# Editing a minibinder against a ParB/Sulfiredoxin domain-containing protein

The starting design is a 69-residue minibinder that rests its second and third helices against a ParB/Sulfiredoxin domain-containing protein from a Gammaproteobacteria bacterium. All structures and binding changes here are computed, and none is confirmed by measurement.

The target, possibly one domain of the full protein: MSSKLKLDAKFEPCPPEAGDELFPNGIFEFNISRLVAFIHTHPERFPLELLELTDIPNYGDAALDEAAIGSADSSRPILLAEIAPGRYNVIDGHHRIAKARREGISTLTCHRLRCPEHVPFLTSATAYEKYVEYWNTKVDAAGPDSGVAPRLAR

The starting binder: MKDEFKKYKERFERFRKEAKNGKLDYKELQKLFDVVYEVKKTDKDLSEEDKKELSELLNEMIDFFFFRR

In silico complex, binder last:
Amino acid sequence: MSSKLKLDAKFEPCPPEAGDELFPNGIFEFNISRLVAFIHTHPERFPLELLELTDIPNYGDAALDEAAIGSADSSRPILLAEIAPGRYNVIDGHHRIAKARREGISTLTCHRLRCPEHVPFLTSATAYEKYVEYWNTKVDAAGPDSGVAPRLAR
Amino acid sequence: MKDEFKKYKERFERFRKEAKNGKLDYKELQKLFDVVYEVKKTDKDLSEEDKKELSELLNEMIDFFFFRR
């Protein structure tokens, strides 16, 4: 069962710098370059996992840059971040996924970031506040009835 | 607040419609989200019902962006 986040008044955002890759989703922005660097310095915490592409919603290619799809580096792991309790979304690797699907590849590698591991990489205090509020709302909605029915003891 | 809330919902519904037609402008979603979020945070005259309605709209926008709901 996931826990609510406590809003940290001392939160220090991870602002973008020149050359940084960002996840610019319009609502929660993450500094991908700094997140990747963090993962590389903590390999025991972020093992590579296999990602079945059938488990990922088809986001469609219309918003993607065709040249970036063609040049995507399939050896770079996909980043999945927990956006709501138990619900993960791609925050890095959309072009790699599109390329893999076009080539008939069904599996890529990924790193899975469980809340709150990715939170320090939000690029602004406002993005952080929005994320905490949304997360806590989803924890409330998940409640004790969110799981599979318990197995009865016999 | 009901007239403004109706306008926010209409703007979000237009965005959802444009997104279905492949005309995604995530900057417009971000702008709308930020406006609604600021109103909820700063408007001292909001009733608890108004705050709940604004929170539900904010959650719908995030759900749509990440999960296409």

Along the binder's second helix, Asp34, Lys40 and Lys41 form salt bridges with Lys130, Glu133 and Glu129, respectively, on a target helix. The binder's third helix is greasier, setting Ile62, Phe65, Phe66 and Phe67 against a patch that includes target Ile27, Phe28 and Ile83. Each variant below edits the current lead, the best binder design so far.

## Asp63→Ala

Asp63, on the third helix, hydrogen-bonds to target Tyr134 and forms a salt bridge with target Lys138. Does alanine favour binding or disfavour it?

It strongly disfavours predicted binding, and no reliable bound arrangement emerges. Alanine can make neither polar interaction, which suggests that the carboxylate anchors this helix.

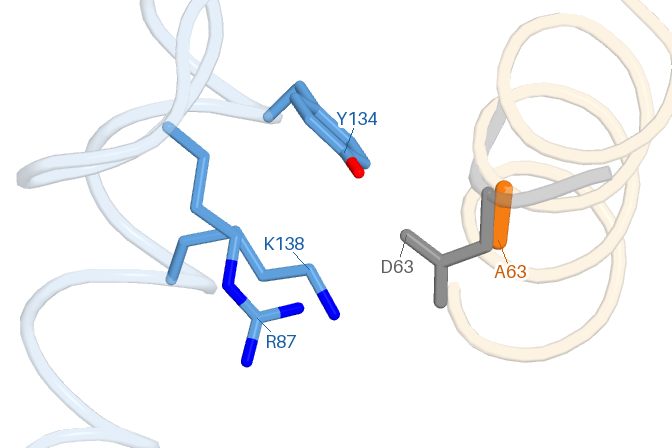
Asp63→Ala near target Arg87, Tyr134 and Lys138, with the old side chain gray, the new one orange and target residues blue. Dashes in these pictures mark polar contacts in a single prediction; the description keeps to bonds found in a majority of the models.

## Ser55→Leu/Phe66→Tyr

On the third helix, Ser55 grazes target Glu133, while Phe66 nestles among target Phe23, Phe28, Ile83 and Asn89. What is the expected effect of editing both?

The pair is expected to enhance binding, and becomes the current lead. Leu55 rests against Glu133. Tyr66 keeps most of the ring's contacts and hydrogen-bonds to the backbone of Phe28, while its own backbone bonds to Asn89. Fuller packing and a satisfied hydroxyl could both help, but this variant cannot separate them.

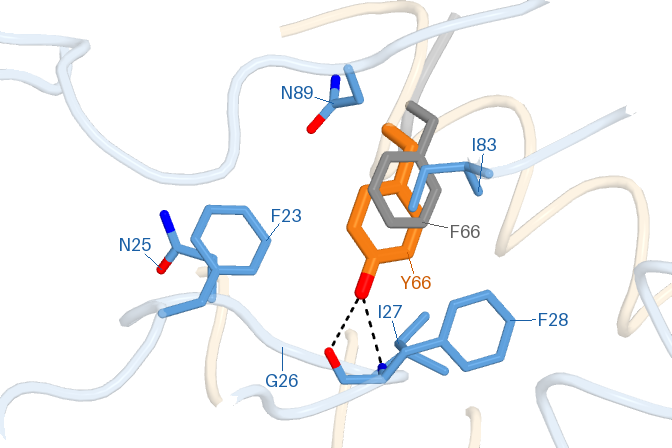
Phe66→Tyr among target Phe23, Ile27, Phe28, Ile83 and Asn89.

## Phe33→His

Phe33, on the second helix, lies against target Ile27 and Lys130. In the model, does histidine tighten or loosen the complex?

It tightens the modelled complex and is carried forward. His33 keeps both neighbours and adds a hydrogen bond to Lys130. A polar ring probably suits this boundary between greasy and charged surface.

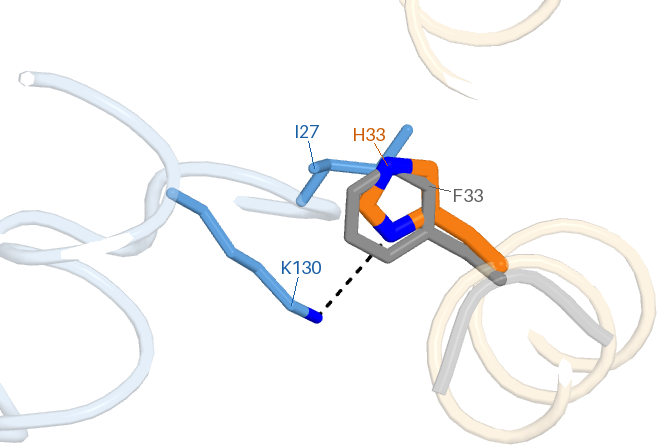
Phe33→His beside target Ile27 and Lys130.

## Lys40→Ile

Lys40, on the second helix, pairs with target Glu133. True or false: with isoleucine here, the design binds less well than the current lead?

True, according to the prediction, so lysine stays. Ile40 makes no lasting contact, and binder Leu55 also loses Glu133, while packing shifts around binder Phe65 and Phe67. Leaving that glutamate without its partners is the likely cost.

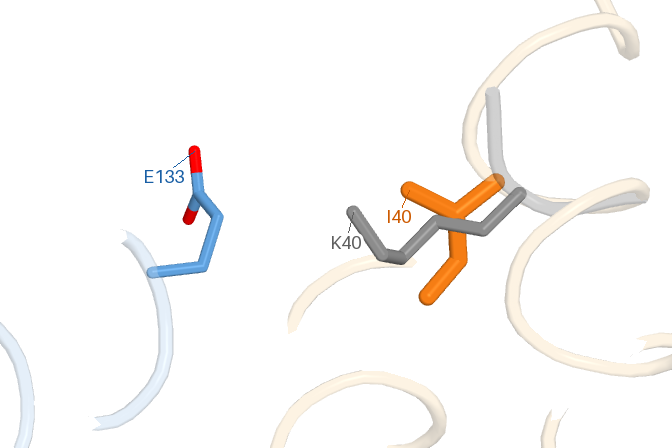
Lys40→Ile opposite target Glu133.

## Leu58→Lys

Leu58, on the third helix, only brushes target Glu133. Would lysine make a stronger or weaker binder?

A weaker one is predicted, and the edit is dropped. Lys58 does form a salt bridge with Glu133, so the contacts alone don't explain the loss. Perhaps the bridge adds little when binder Lys40 already serves that glutamate, or leucine supports the binder's own fold.

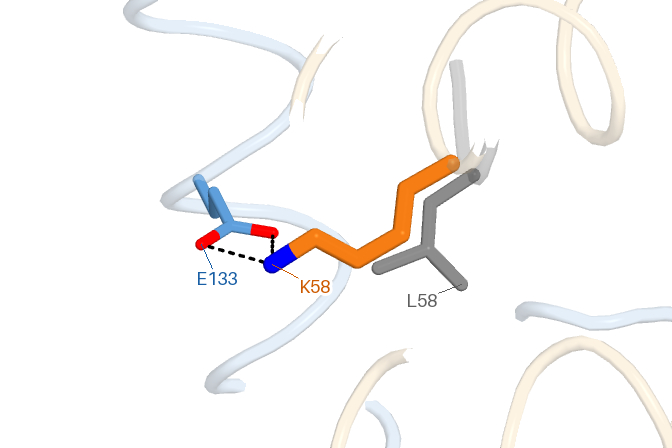
Leu58→Lys next to target Glu133.

## Asn59→Ser/Arg68→Gly

Asn59, on the third helix, sits against target Tyr134 and Thr137, and Arg68, in the binder's tail, leans on target Tyr59. Do these edits raise, lower or preserve binding?

They roughly preserve predicted binding, and the current lead stands. Ser59 trades Thr137 for a hydrogen bond to target Lys138, and Gly68 lets go of Tyr59. Gains and losses may cancel.

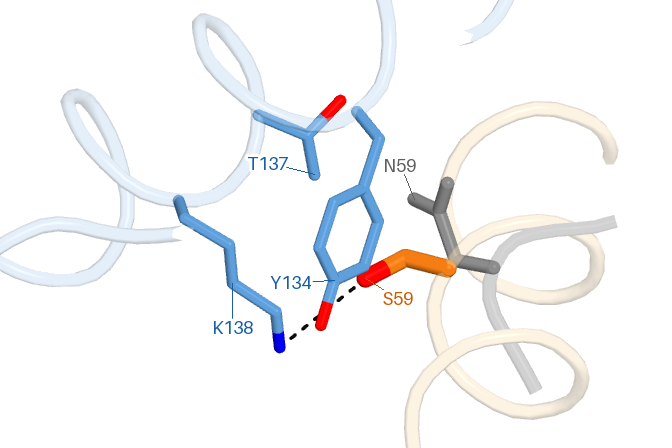
Asn59→Ser with target Tyr134, Thr137 and Lys138.

## Tyr26→Val/Tyr37→Asp

Both tyrosines belong to the second helix. Tyr26 touches target Phe23, while Tyr37 lies across target Thr126 and Lys130 and hydrogen-bonds to target Glu129. Does replacing them favour binding or disfavour it?

It heavily disfavours computed binding, leaving no trustworthy placement for the binder. Aspartate removes a broad ring and would bring negative charge near Glu129, a plausible cause, though valine may share the blame.

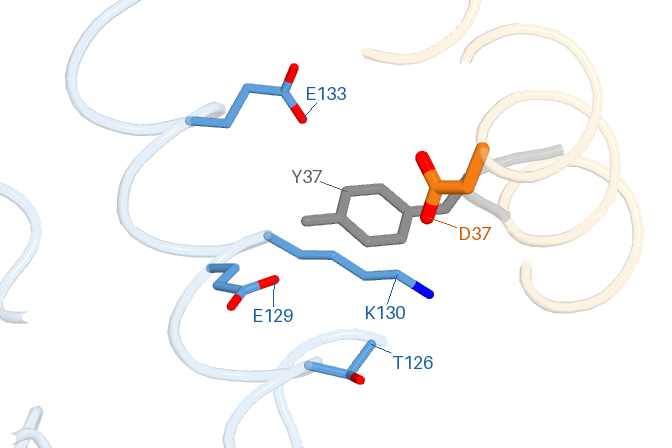
Tyr37→Asp facing target Thr126, Glu129, Lys130 and Glu133.

## Tyr37→Phe/Asn59→Ser

This variant removes the Tyr37 hydroxyl that bonds to target Glu129 and shortens Asn59 beside target Tyr134 and Thr137. What effect should we expect?

Binding is expected to diminish sharply, so neither edit is kept. The complex is too uncertain to read new contacts from. Since Ser59 is tolerated alongside Gly68, suspicion falls on the missing hydroxyl, but Phe37 is not tested alone.

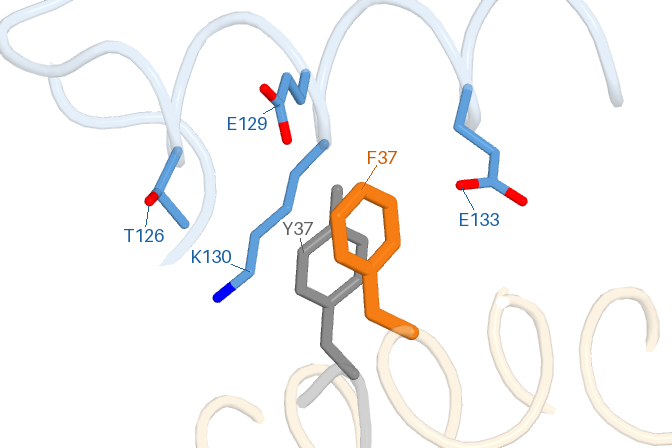
Tyr37→Phe near target Thr126, Glu129, Lys130 and Glu133.

## Tyr26→Ile/Lys41→Ile

On the second helix, Tyr26 meets target Phe23 and Lys41 pairs with target Glu129. Do isoleucines here tighten or loosen the complex?

Neither: modelled binding is about the same, and the current lead remains. Ile26 contacts target Asn25, and Ile41 gives up the salt bridge. Binder Gln30 and Tyr66 gain hydrogen bonds to the target's backbone, so the bridge may be either dispensable or compensated.

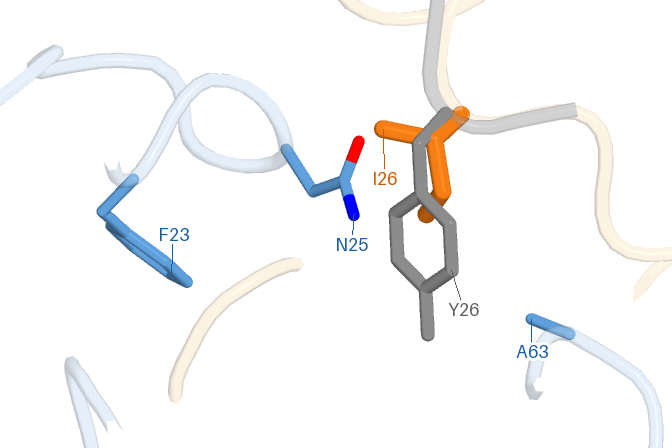
Tyr26→Ile with target Phe23, Asn25 and Ala63.

## Leu58→Ala/Asp63→Ala

On the third helix, Leu58 skims target Glu133 and Asp63 holds target Tyr134 and Lys138. True or false: with alanine at both, the design binds less well than the current lead?

True, and by a wide predicted margin, with no dependable docking. Asp63→Ala does the same alone in the starting design, so losing the carboxylate is probably explanation enough.

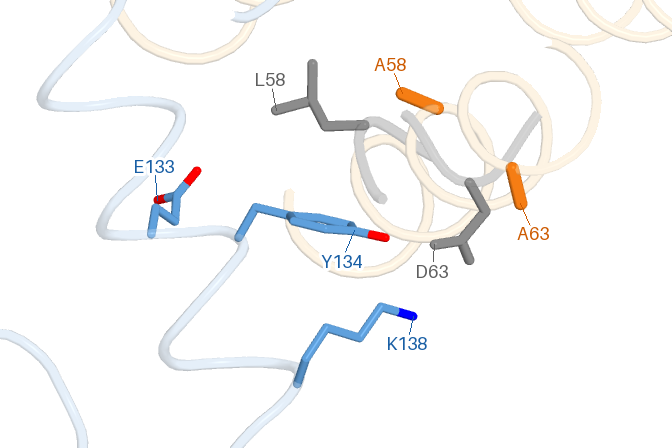
Leu58→Ala/Asp63→Ala laid onto the earlier design's pose, with target Glu133, Tyr134 and Lys138.

## Tyr26→Lys

Here the second-helix ring that touches target Phe23 becomes a flexible, positively charged chain. Would you call the result a stronger or weaker binder?

Stronger, by prediction, and it becomes the current lead. Lys26 lies against target Asn25. Binder Tyr66 now reaches Phe23 and bonds to the backbone of target Ile27, though its own backbone loses a bond to target Tyr59. Removing one ring may let the other settle, but Ile26 accompanies some of the same shifts, so the cause is uncertain.

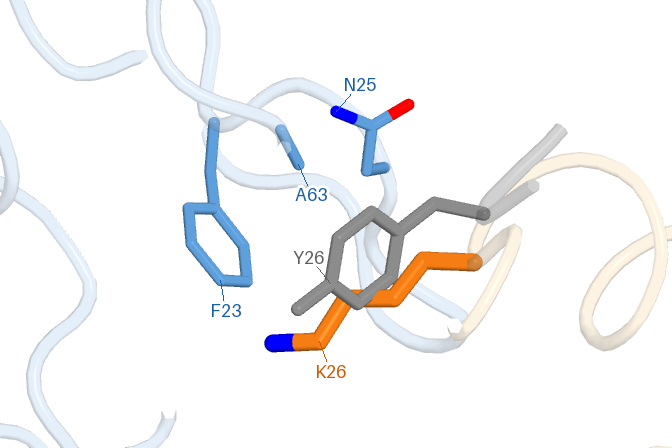
Tyr26→Lys with target Phe23, Asn25 and Ala63.

## Lys26→Asp

This edit shortens the side chain resting on target Asn25 and reverses its charge. Does it raise, lower or preserve binding?

It lowers predicted binding, so Lys26 stays. Asp26 finds no stable partner on the target, and either its reach or its charge could be responsible.

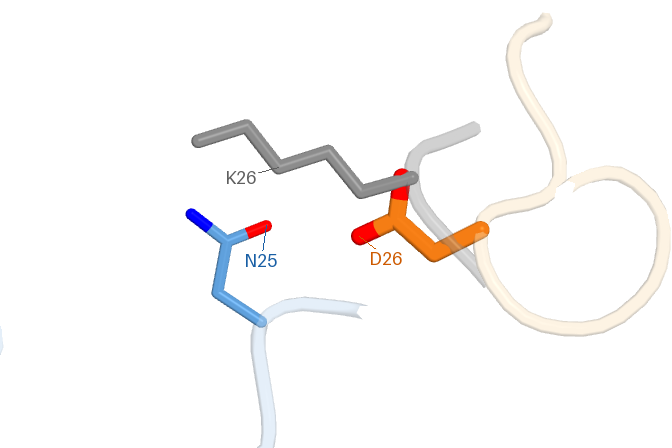
Lys26→Asp near target Asn25.

## Arg68→Tyr

In the binder's tail, Arg68 lies against target Tyr59. Does an aromatic replacement favour binding or disfavour it?

It disfavours binding in the model and is set aside. Tyr68 hardly reaches Tyr59, and binder Tyr66 loses its backbone bond to target Asn89. Because glycine is tolerated here alongside Ser59, an awkwardly placed ring may matter more than the lost arginine contact.

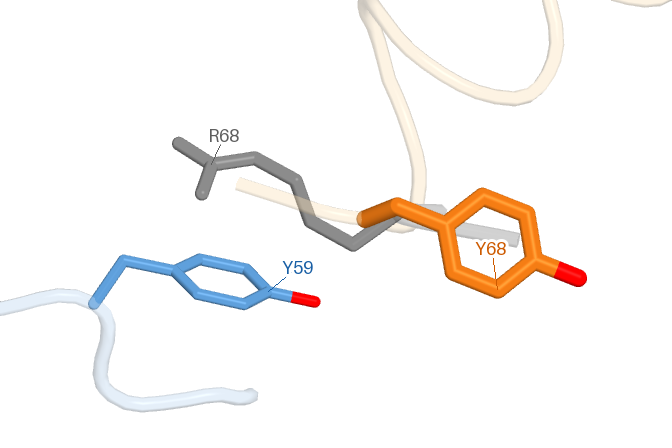
Arg68→Tyr beside target Tyr59.

## Ala19→Asn

Ala19 sits on the first helix, with no regular contact with the target. What is the expected effect of asparagine?

Essentially none is expected, and the current lead is unchanged. Asn19 also stays off the interface, which is probably why. Elsewhere, binder Arg68 gains a backbone bond to target Tyr59, while binder His33 loses its bond to target Lys130, hinting that this bond is not essential.

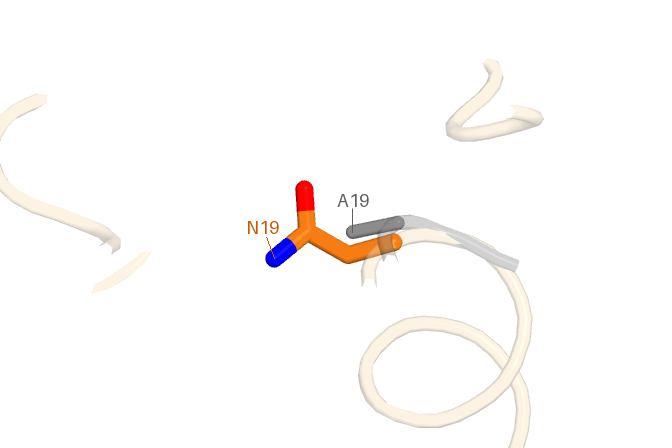
Ala19→Asn, with no target residue close enough to draw.

## Gln30→Lys/Asn59→Ser

Gln30, on the second helix, touches target Gly26 and Ile27 and hydrogen-bonds to the glycine's backbone. Asn59 contacts target Tyr134 and Thr137. Does this pair of edits tighten or loosen the complex?

Neither, as modelled, and it is not adopted. Lys30 keeps the packing without the hydrogen bond, and Ser59 exchanges its packing for a bond to target Lys138. With several other contacts shifting, the changes seem to balance.

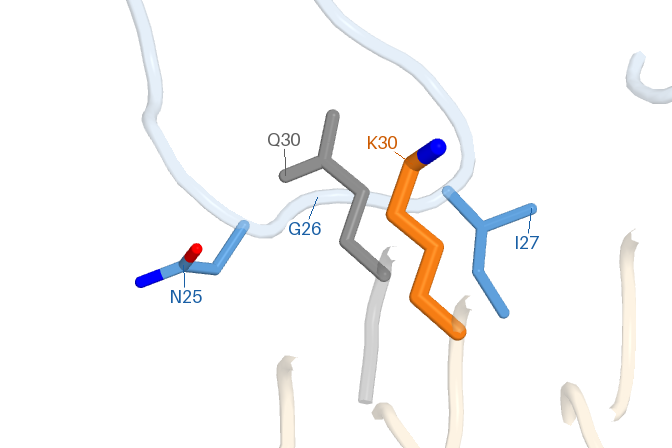
Gln30→Lys against target Asn25, Gly26 and Ile27.

## Asn59→Ser

Now serine is the only edit, replacing the asparagine against target Tyr134 and Thr137. True or false: the design binds less well than the current lead?

True: predicted binding falls, and Asn59 stays. Ser59 bonds to target Lys138 but loses the packing. Binder His33 also loses its bond to target Lys130, and binder Tyr66 slips off target Phe23. The new bond apparently cannot repay these losses. In the neutral pairings, the partner edit or surrounding sequence may mask the cost.

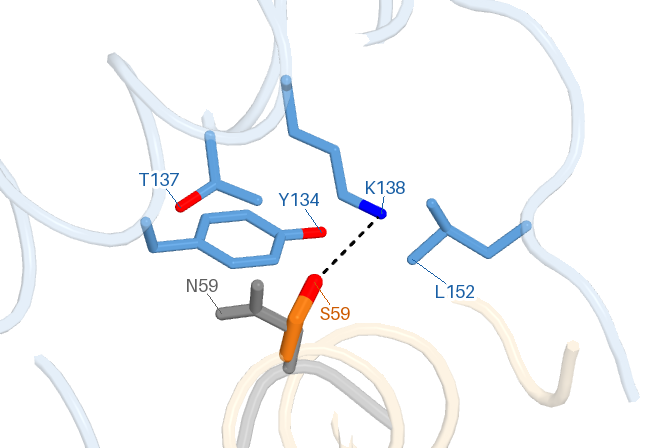
Asn59→Ser near target Tyr134, Thr137, Lys138 and Leu152.

## Gln30→Glu/Tyr66→Phe

Both binder residues hydrogen-bond to the backbone of one target loop, Gln30 at Gly26 and Tyr66 at Ile27 and Phe28. Would these replacements give a stronger or weaker binder?

Weaker, in the computation. Glu30 still touches Gly26 and Phe66 keeps the ring's packing, but those bonds to the loop vanish. The loop likely prefers hydrogen-bond donors, which both new side chains lack, although neither edit can be blamed alone.

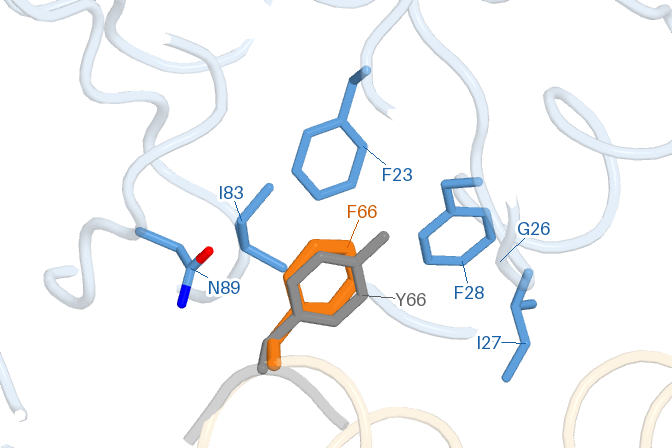
Tyr66→Phe among target Phe23, Ile27, Phe28, Ile83 and Asn89.

## What this target wants from a binder

The best design carries Tyr26→Lys/Phe33→His/Ser55→Leu/Phe66→Tyr. It is predicted to bind far better than the start, with a confidently modelled interface.

Its sequence: MKDEFKKYKERFERFRKEAKNGKLDKKELQKLHDVVYEVKKTDKDLSEEDKKELLELLNEMIDFFYFRR

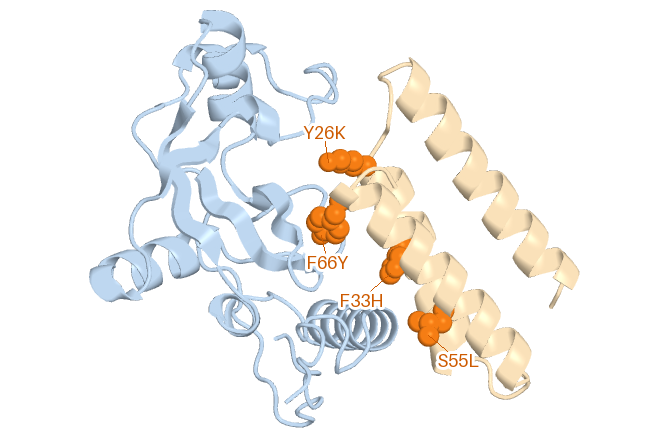
The final complex, with the target pale blue, the binder pale orange and side chains that differ from the start as orange spheres.

Against the target's charged helix, the predictions favour well-placed polar groups. The clearest is binder Asp63, meeting target Tyr134 and Lys138, probably followed by binder Tyr37 with its hydroxyl toward target Glu129. They also favour histidine at binder position 33, lysine at 40 and asparagine at 59. Leu55 fits here too, though its benefit is seen only together with Tyr66.

Against the target's loop and strands, the predictions favour hydrophobic packing edged with hydrogen-bond donors. Binder Tyr66 and Gln30 engage the loop's backbone, and Lys26 reaches target Asn25. Binder Ile62, Phe65 and Phe67 supply further packing, though no variant tests them.

The predictions argue against removing the binder's Asp63 carboxylate and, less directly, against replacing Tyr37. They also disfavour isoleucine at 40, aspartate at 26 and tyrosine at 68. As binder Lys58 and Ser59 show, a new salt bridge or hydrogen bond can still leave predicted binding weaker, so weigh it against what the old residue provides.